The binder covers a largely helical surface of a Bacillus group-specific protein, where nonpolar side chains lie among acidic and polar ones and loops border the helices. The binder itself is a helical miniprotein of 71 residues.

Target sequence: MVFTDLERPLQQGFLTDIRGIVRTLLQDMDYVVVEEDKSIITDAFVEQVIVYLEKTRFFQKWIEVDFSTVELTELLQQMEHSMRRRKSTLRQRNYFNSLLYDLSLQEDIPKDYLCMKKRLLQLEHLKEQQKKEKLRTPVST

Starting binder sequence: SHRRFDREVGERLFDETRRLFRMLQEAIYTGDPADIAAFIAFADEVEDWARANGRPSALYDLFREILAASQ

Folding the sequences together gives this model.
């Protein structure tokens, strides 16, 4: 069954599930593929979306759907475009500023939602690394 | 179309790729030559294994490029 032949509710369900897979894949790699003004939708990324689809509970749900790599790439490019138009939330910006304060850093707000997600993870890692280095310091007193 | 030729191969590939994600993250975050070398060695191992099992991928080159750019 070709994706474009699906009834609209099924098309939306498929897109919703693929969006969840993309979110999980990005989270699993700490958003490292995300760069400002650069598409994340590479052949390698599309391949990994397919791998994740095969390994999740969604595989059986969508096993009968036939789509080309070109079709999937286009859908993923549209998803990225939508994500990049989103601004960071107030909650994200407040958390970002809190992390900067804790680390004694000054930085501008990341350009888009994806860049903010990546930067928050980097800052959380820096904070955790700073905490580890304090624990490794010999105790004197 | 997808080819499912061995469930154990598919499961191992998924698990090893997830481990590779974490090693990439650690190498990027620390910049430590030991972590970088460990990532490169493991990426080569996983890539060779994946190719030998009919699952070649552009992922490993992408990750090497990301790591190089982070240095």
């Amino acid at each position: 069954m070709v994706f474009t032949d699906l009834e609209r509710p099924l098309q939306q369900g498929f897109l919703t599930d693929i969006r969840g897979i993309v979110r999980t894949l990005l989270q699993d790699m700490d958003y490292v593929v995300v760069e400002e003004d650069k598409s994340i939708i590479t052949d390698a990324f599309v391949e990994q979306v397919i791998v994740y689809l095969e390994k999740t509970r969604f595989f059986q749900k969508w096993i009968e759907v036939d789509f080309s790599t070109v079709e999937l790439t286009e859908l993923l490019q549209q998803m990225e475009h939508s994500m990049r138009r989103r601004k960071s939330t107030l909650r994200q910006r407040n958390y970002f500023n809190s992390l900067l304060y804790d680390l004694s850093l000054q930085e501008d707000i990341p350009k888009d939602y994806l860049c903010m997600k990546k930067r928050l993870l980097q800052l959380e890692h820096l904070k955790e690394q700073q905490k580890k280095e304090k624990l490794r310091t010999p105790v004197s007193t | 179309s997808h080819r499912r030729f061995d469930r154990e191969v598919g499961e191992r590939l998924f698990d090893e790729t997830r481990r590779l994600f974490r090693m990439l993250q650690e190498a990027i975050y620390t910049g430590d030559p030991a972590d970088i070398a460990a990532f490169i060695a493991f990426a080569d191992e996983v890539e060779d294994w994946a190719r030998a099992n009919g699952r070649p991928s552009a992922l490993y080159d992408l990750f090497r490029e990301i790591l190089a750019a982070s240095q």

Every structure and binding outcome described here is predicted by computation, and none is measured. At the start, binder helix 1 lays F14 against target V51, Y52 and K55, and F21 against target L25, D28 and M29, while helix 3 sets L59 against target Q48. Each round makes one or two swaps in the working design, the best variant so far.

Round 1 applies L24K/R55L, and predicted binding is greatly reduced. Binder L24 in helix 1 only grazes target V32, and the loop residue R55 lightly touches target V51 and E54. The variant cannot be placed reliably on the target. Such light contacts hardly explain the loss, and the two swaps cannot be judged separately.

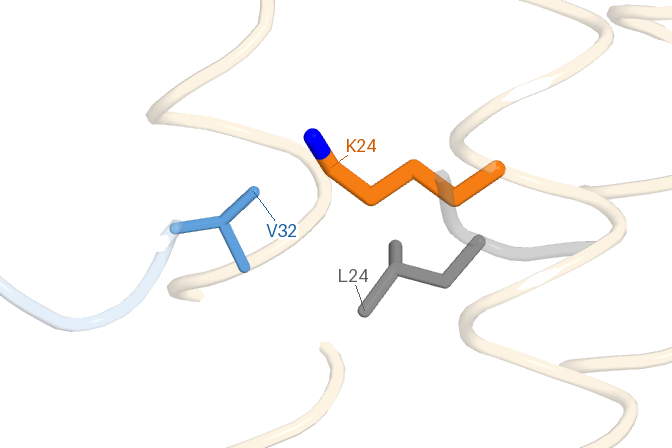
L24K beside target V32, with the old side chain in gray, the new one in orange and the target's residues in blue. In every panel, a dashed line is a polar contact in that particular model; the text follows the consensus of the predictions, so the two can differ.

In round 2, R18Y/L62T makes the modelled interaction far weaker than that of the working design. Binder R18 in helix 1 forms a salt bridge with target D28, while L62 in helix 3 brushes target V33, T42 and A44. The variant has no dependable binding geometry. Tyrosine cannot replace the positive charge, and threonine suits a helix less well than leucine, so either swap could contribute.

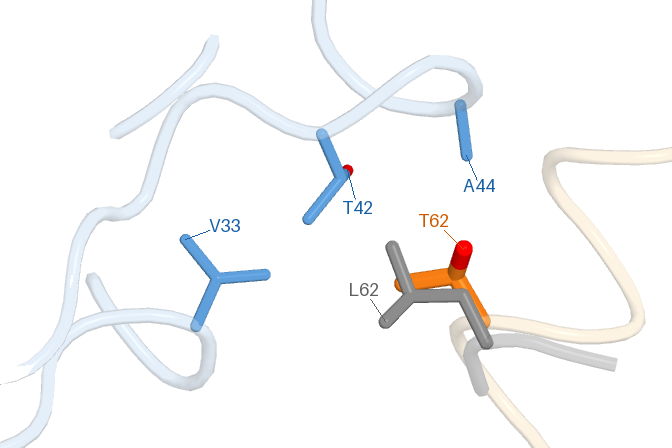
L62T near target V33, T42 and A44, with the variant laid onto the earlier design's pose.

The T17N variant of round 3 is predicted to bind the target far better. In helix 1, threonine scarcely reaches target Q48, whereas asparagine hydrogen bonds to it. The amide extends farther and can both donate and accept hydrogen bonds, which probably suits a glutamine partner. Elsewhere, binder A58 gains contact with target A44, and binder Y29 leaves target Q122. T17N joins the working design.

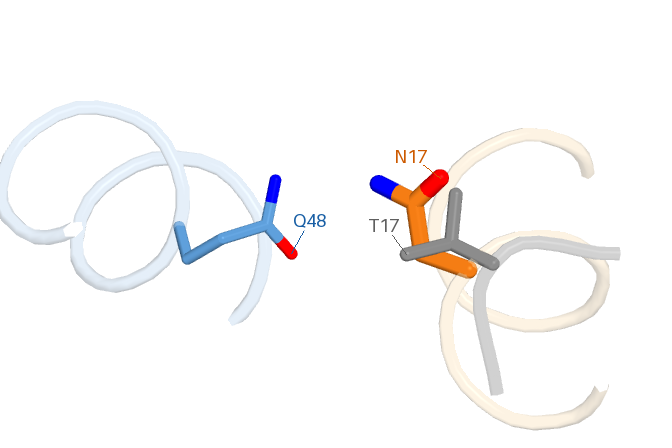
T17N beside target Q48.

With Y29L applied in round 4, binding is expected to fall sharply. Binder Y29, at the end of helix 1, hydrogen bonds to target D30 and rests against target H125. Leucine does neither and merely skims target Q129. The site appears to use both the hydroxyl and the ring, and the tyrosine stays.

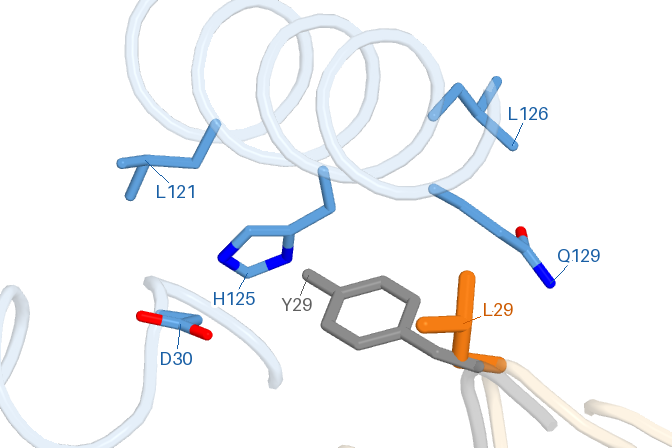
Y29L among target D30, L121, H125, L126 and Q129.

Relative to the working design, F63L in round 5 makes the predicted interaction neither stronger nor weaker. Binder F63 in helix 3 lies against target M29 and V32, while the smaller leucine keeps only a faint touch on that methionine. The ring's extra contact seems dispensable, but the swap brings no clear gain and is not adopted here.

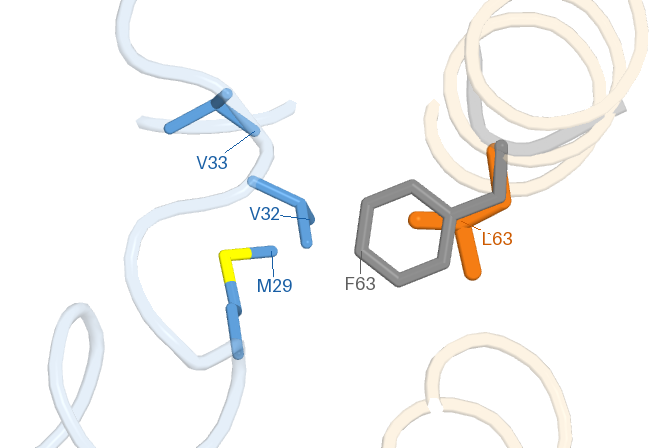
F63L near target M29, V32 and V33.

The F5K/Y29S variant of round 6 is computed to bind far worse. Binder F5, in the N-terminal loop, leans on target E54 and F59, and binder Y29 engages target D30 and H125. With both rings gone, no trustworthy placement emerges. The result agrees with round 4, although a charge beside target F59 may also be costly.

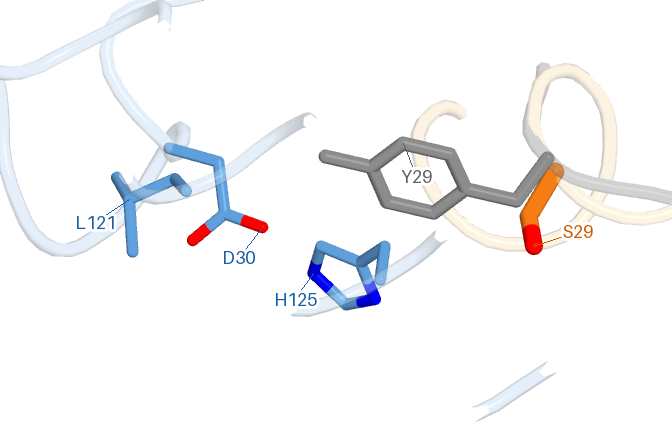
Y29S near target D30, L121 and H125, with the variant laid onto the earlier design's pose.

With F14M applied in round 7, predicted binding is much reduced. Binder F14 in helix 1 nestles among target V51, Y52 and K55, and the methionine variant finds no reliable place on the target. Since methionine is also nonpolar, the site probably needs the breadth and rigidity of a ring.

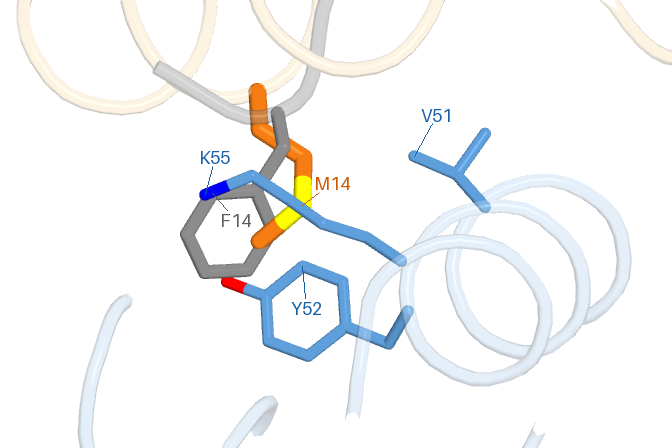
F14M beside target V51, Y52 and K55.

In round 8, I28H makes the modelled interaction far weaker. In the working design, I28 of helix 1 only brushes target V32. Histidine does the same and also grazes target Q122, with which binder Y29 regains contact. These small changes do not explain so large a loss.

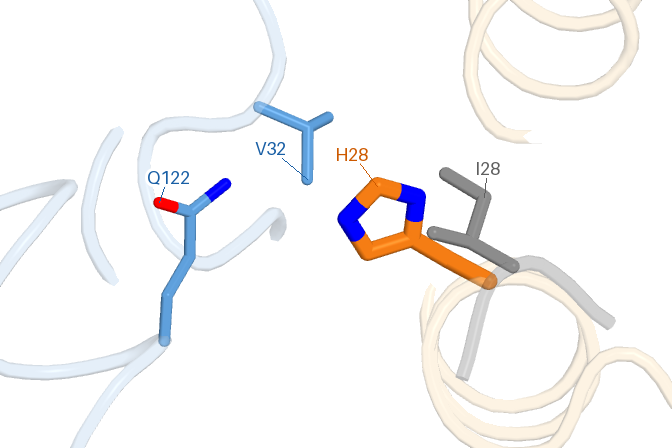
I28H near target V32 and Q122.

The L13A variant of round 9 is predicted to bind far worse. Binder L13 in helix 1 presses against target V51, but alanine holds no lasting contact with the target. New contacts from binder Q25 to target M29 and from binder P56 to target E47 do not make up the difference. Leucine's nonpolar bulk is probably useful here.

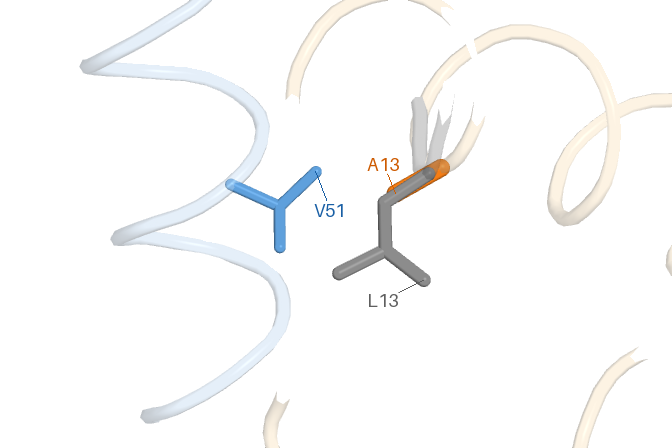
L13A beside target V51.

With R55K applied in round 10, computed binding drops steeply. In the working design, the binder's loop residue R55 forms salt bridges with target E47 and E54. Lysine keeps the charge but makes no stable contact, although binder R3 now pairs with target E54. Arginine's longer reach and broad guanidinium group may be what let it span these glutamates.

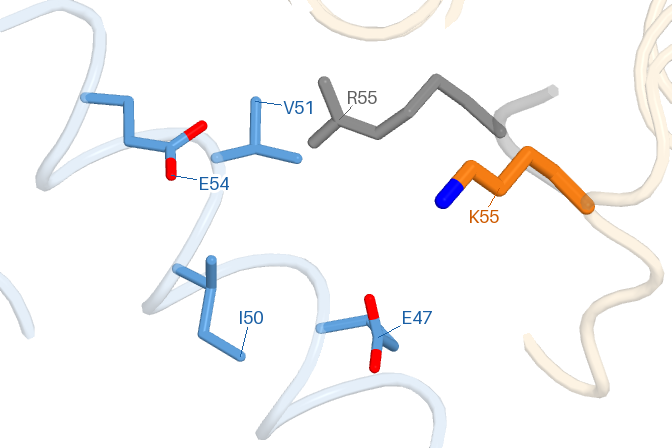
R55K near target E47, I50, V51 and E54.

Relative to the working design, Y29S/S57R in round 11 makes the predicted interaction far weaker. Binder Y29 again gives up the side chain that meets target D30 and H125, while S57 in helix 3 has only a marginal contact with target E47 to lose. An arginine there might seem a good partner for the glutamate, but the variant's position on the target is uncertain, and S57R cannot be assessed alone.

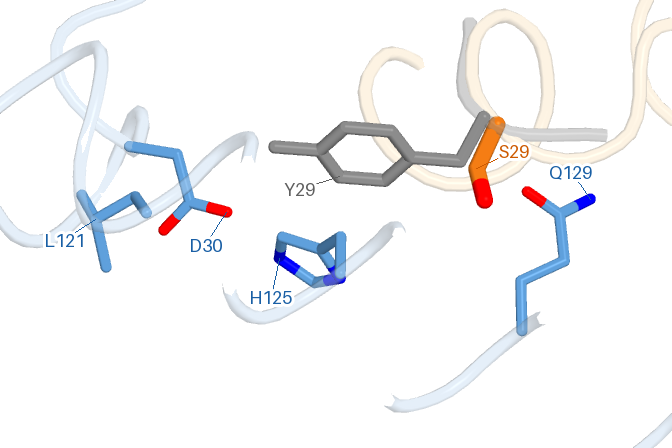
Y29S near target D30, L121, H125 and Q129, with the variant laid onto the earlier design's pose.

The A58L variant of round 12 is expected to bind far worse. Binder A58 in helix 3 fits against target A44, yet the larger leucine hardly touches it. In helix 1, F21 moves from target L25 toward target D30 and V32, and Q25 trades its hydrogen bond with the backbone of target D28 for one with target D30. The added bulk probably shifts the whole binder.

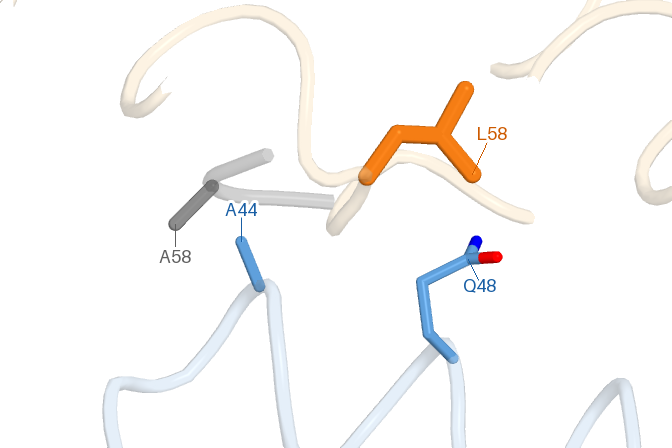
A58L near target A44 and Q48, with the old binder laid onto the new pose.

With F5L applied in round 13, predicted binding is enhanced. Phenylalanine in the binder's N-terminal loop meets target E54 and F59, and leucine reaches target L53 and F67 as well. Binder R3 gains a salt bridge with target E47, contact with target I50 and a backbone hydrogen bond with target F67, though binder A58 leaves target A44. The branched side chain seems to fit this nonpolar hollow better and let the loop settle. F5L is carried forward.

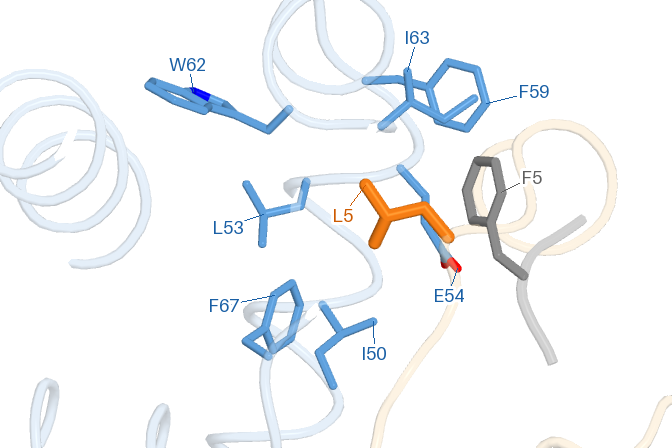
F5L among target I50, L53, E54, F59 and F67, with the old binder laid onto the new pose.

In round 14, S1Q/R55Y makes the modelled interaction far weaker. Binder S1 shares a backbone hydrogen bond with target T69, and binder R55 bridges target E47 and E54, but neither replacement holds a contact. Binder R3 also loses target I50 and F67, and binder L5 loses target L53. Gains between binder F14 and target V51, and between binder S57 and target E47, do not compensate. Round 10 makes the missing arginine a plausible cause, without clearing S1Q.

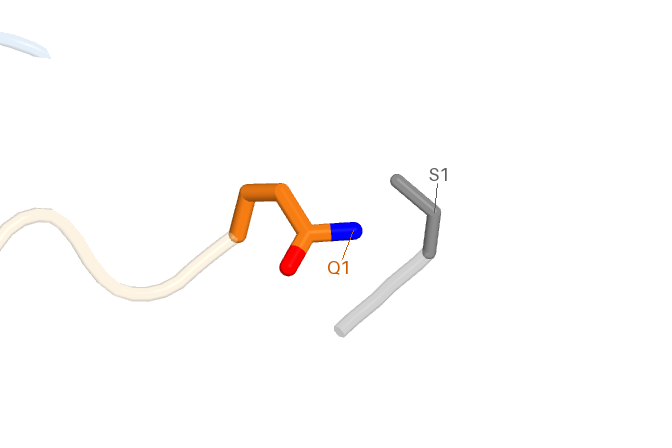
S1Q, with the old binder laid onto the new pose and no target residue close enough to draw.

The H2R/F63L variant of round 15 is predicted to bind better. In the binder's N-terminal loop, H2 touches target V2, whereas arginine lies against the acidic target D66. Binder R7 gains contact with target T56, and binder E11 hydrogen bonds to that residue's side chain and backbone. F63L again gives up target V32 and only skims target M29. Because F63L alone is neutral in an earlier background, H2R is the likelier source of the gain. Both swaps enter the working design.

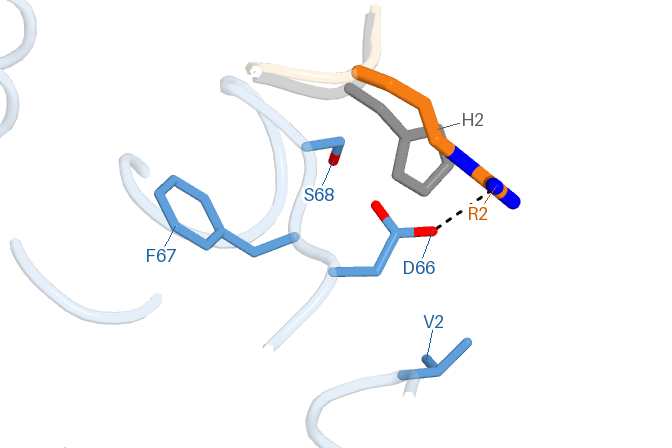
H2R near target V2, D66, F67 and S68.

With Q25P applied in round 16, computed binding is reduced. Binder Q25 in helix 1 hydrogen bonds to the backbone of target D28 and touches target D30. Proline sits against target M29, D30 and V32 but cannot make that bond, and it may distort the helix. Binder F21, L24 and I28 gain contacts nearby, while the distant S1 loses target T69 and R3 loses target E47 and I50. Glutamine is retained.

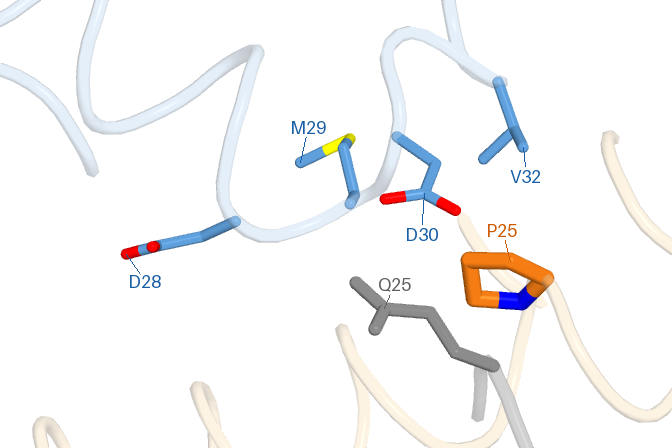
Q25P beside target D28, M29, D30 and V32.

Relative to the working design, Q25N in round 17 leaves the predicted interaction about as strong. The shorter amide still touches target D30 and hydrogen bonds to the backbone of target M29 in place of D28, while binder P56 slips off target E47. Either backbone partner apparently serves, and the working design is unchanged.

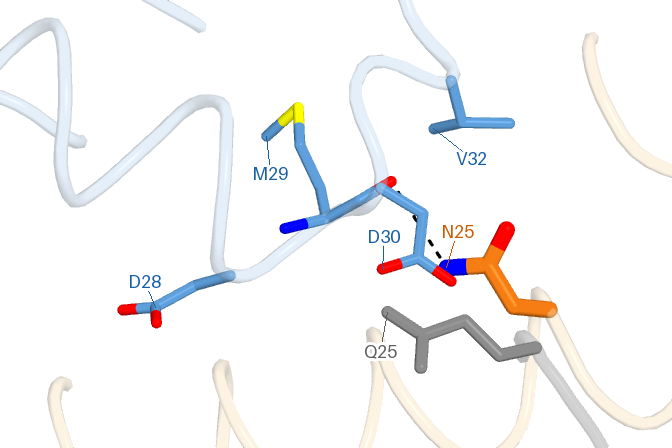
Q25N beside target D28, M29, D30 and V32.

Round 18 makes L13A in the current background, and the variant is again predicted to bind far worse. This time alanine does touch target V51, but binder R7 loses contact with target T56, and binder N17 and F21 no longer lie snugly against target Q48. Together with round 9, this suggests that leucine's bulk helps seat helix 1 in a way that a methyl group cannot.

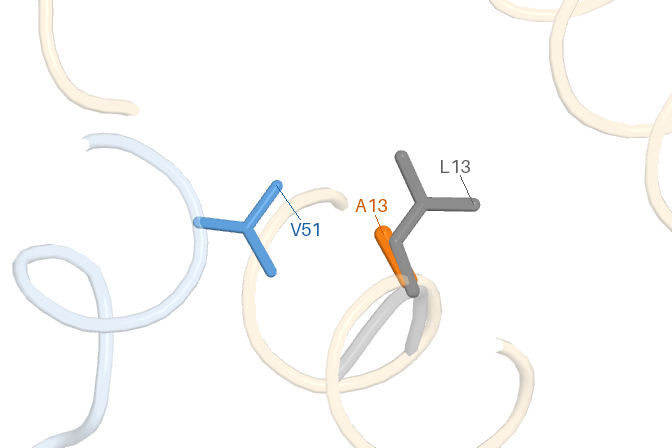
L13A next to target V51.

The best design in the series is the one from round 15, which carries H2R/F5L/T17N/F63L. It is predicted to bind far better than the start, and its interface is modelled with confidence.

Final binder sequence: SRRRLDREVGERLFDENRRLFRMLQEAIYTGDPADIAAFIAFADEVEDWARANGRPSALYDLLREILAASQ

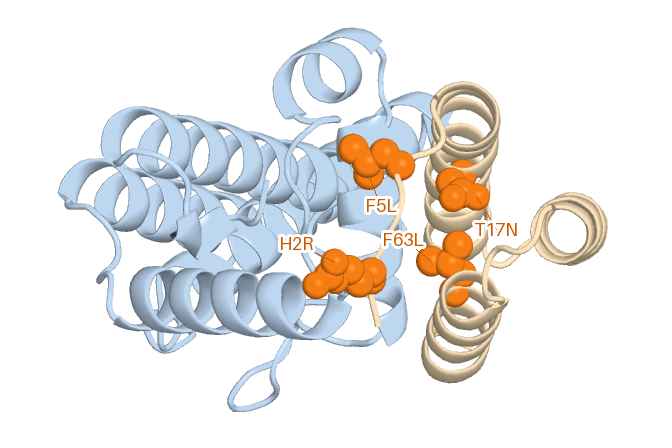
The whole final complex, with the target in pale blue, the binder in pale orange and the side chains that differ from the start as orange spheres.

The predictions favor a binder whose first helix combines nonpolar bulk with well-placed polar groups. It needs leucine at position 13 against target V51, an aromatic ring at 14 against target Y52 and K55, asparagine at 17 for target Q48, and tyrosine at 29 for target D30 and H125. Position 25 accepts either glutamine or asparagine to reach the target backbone. Binder R18 pairs with target D28 and binder F21 covers target L25 and M29, though neither is tested alone.

Outside that helix, the predictions favor leucine at binder position 5 for the hollow around target L53, F59 and F67, arginine at 55 for target E47 and E54, and probably arginine at 2 beside target D66. Binder position 58 does best kept small, while 63 tolerates phenylalanine or leucine. The swaps to avoid are alanine at 13, proline at 25, histidine at 28, leucine at 29 or 58, and the seemingly conservative F14M and R55K, which keep the general chemistry of a side chain but change its shape.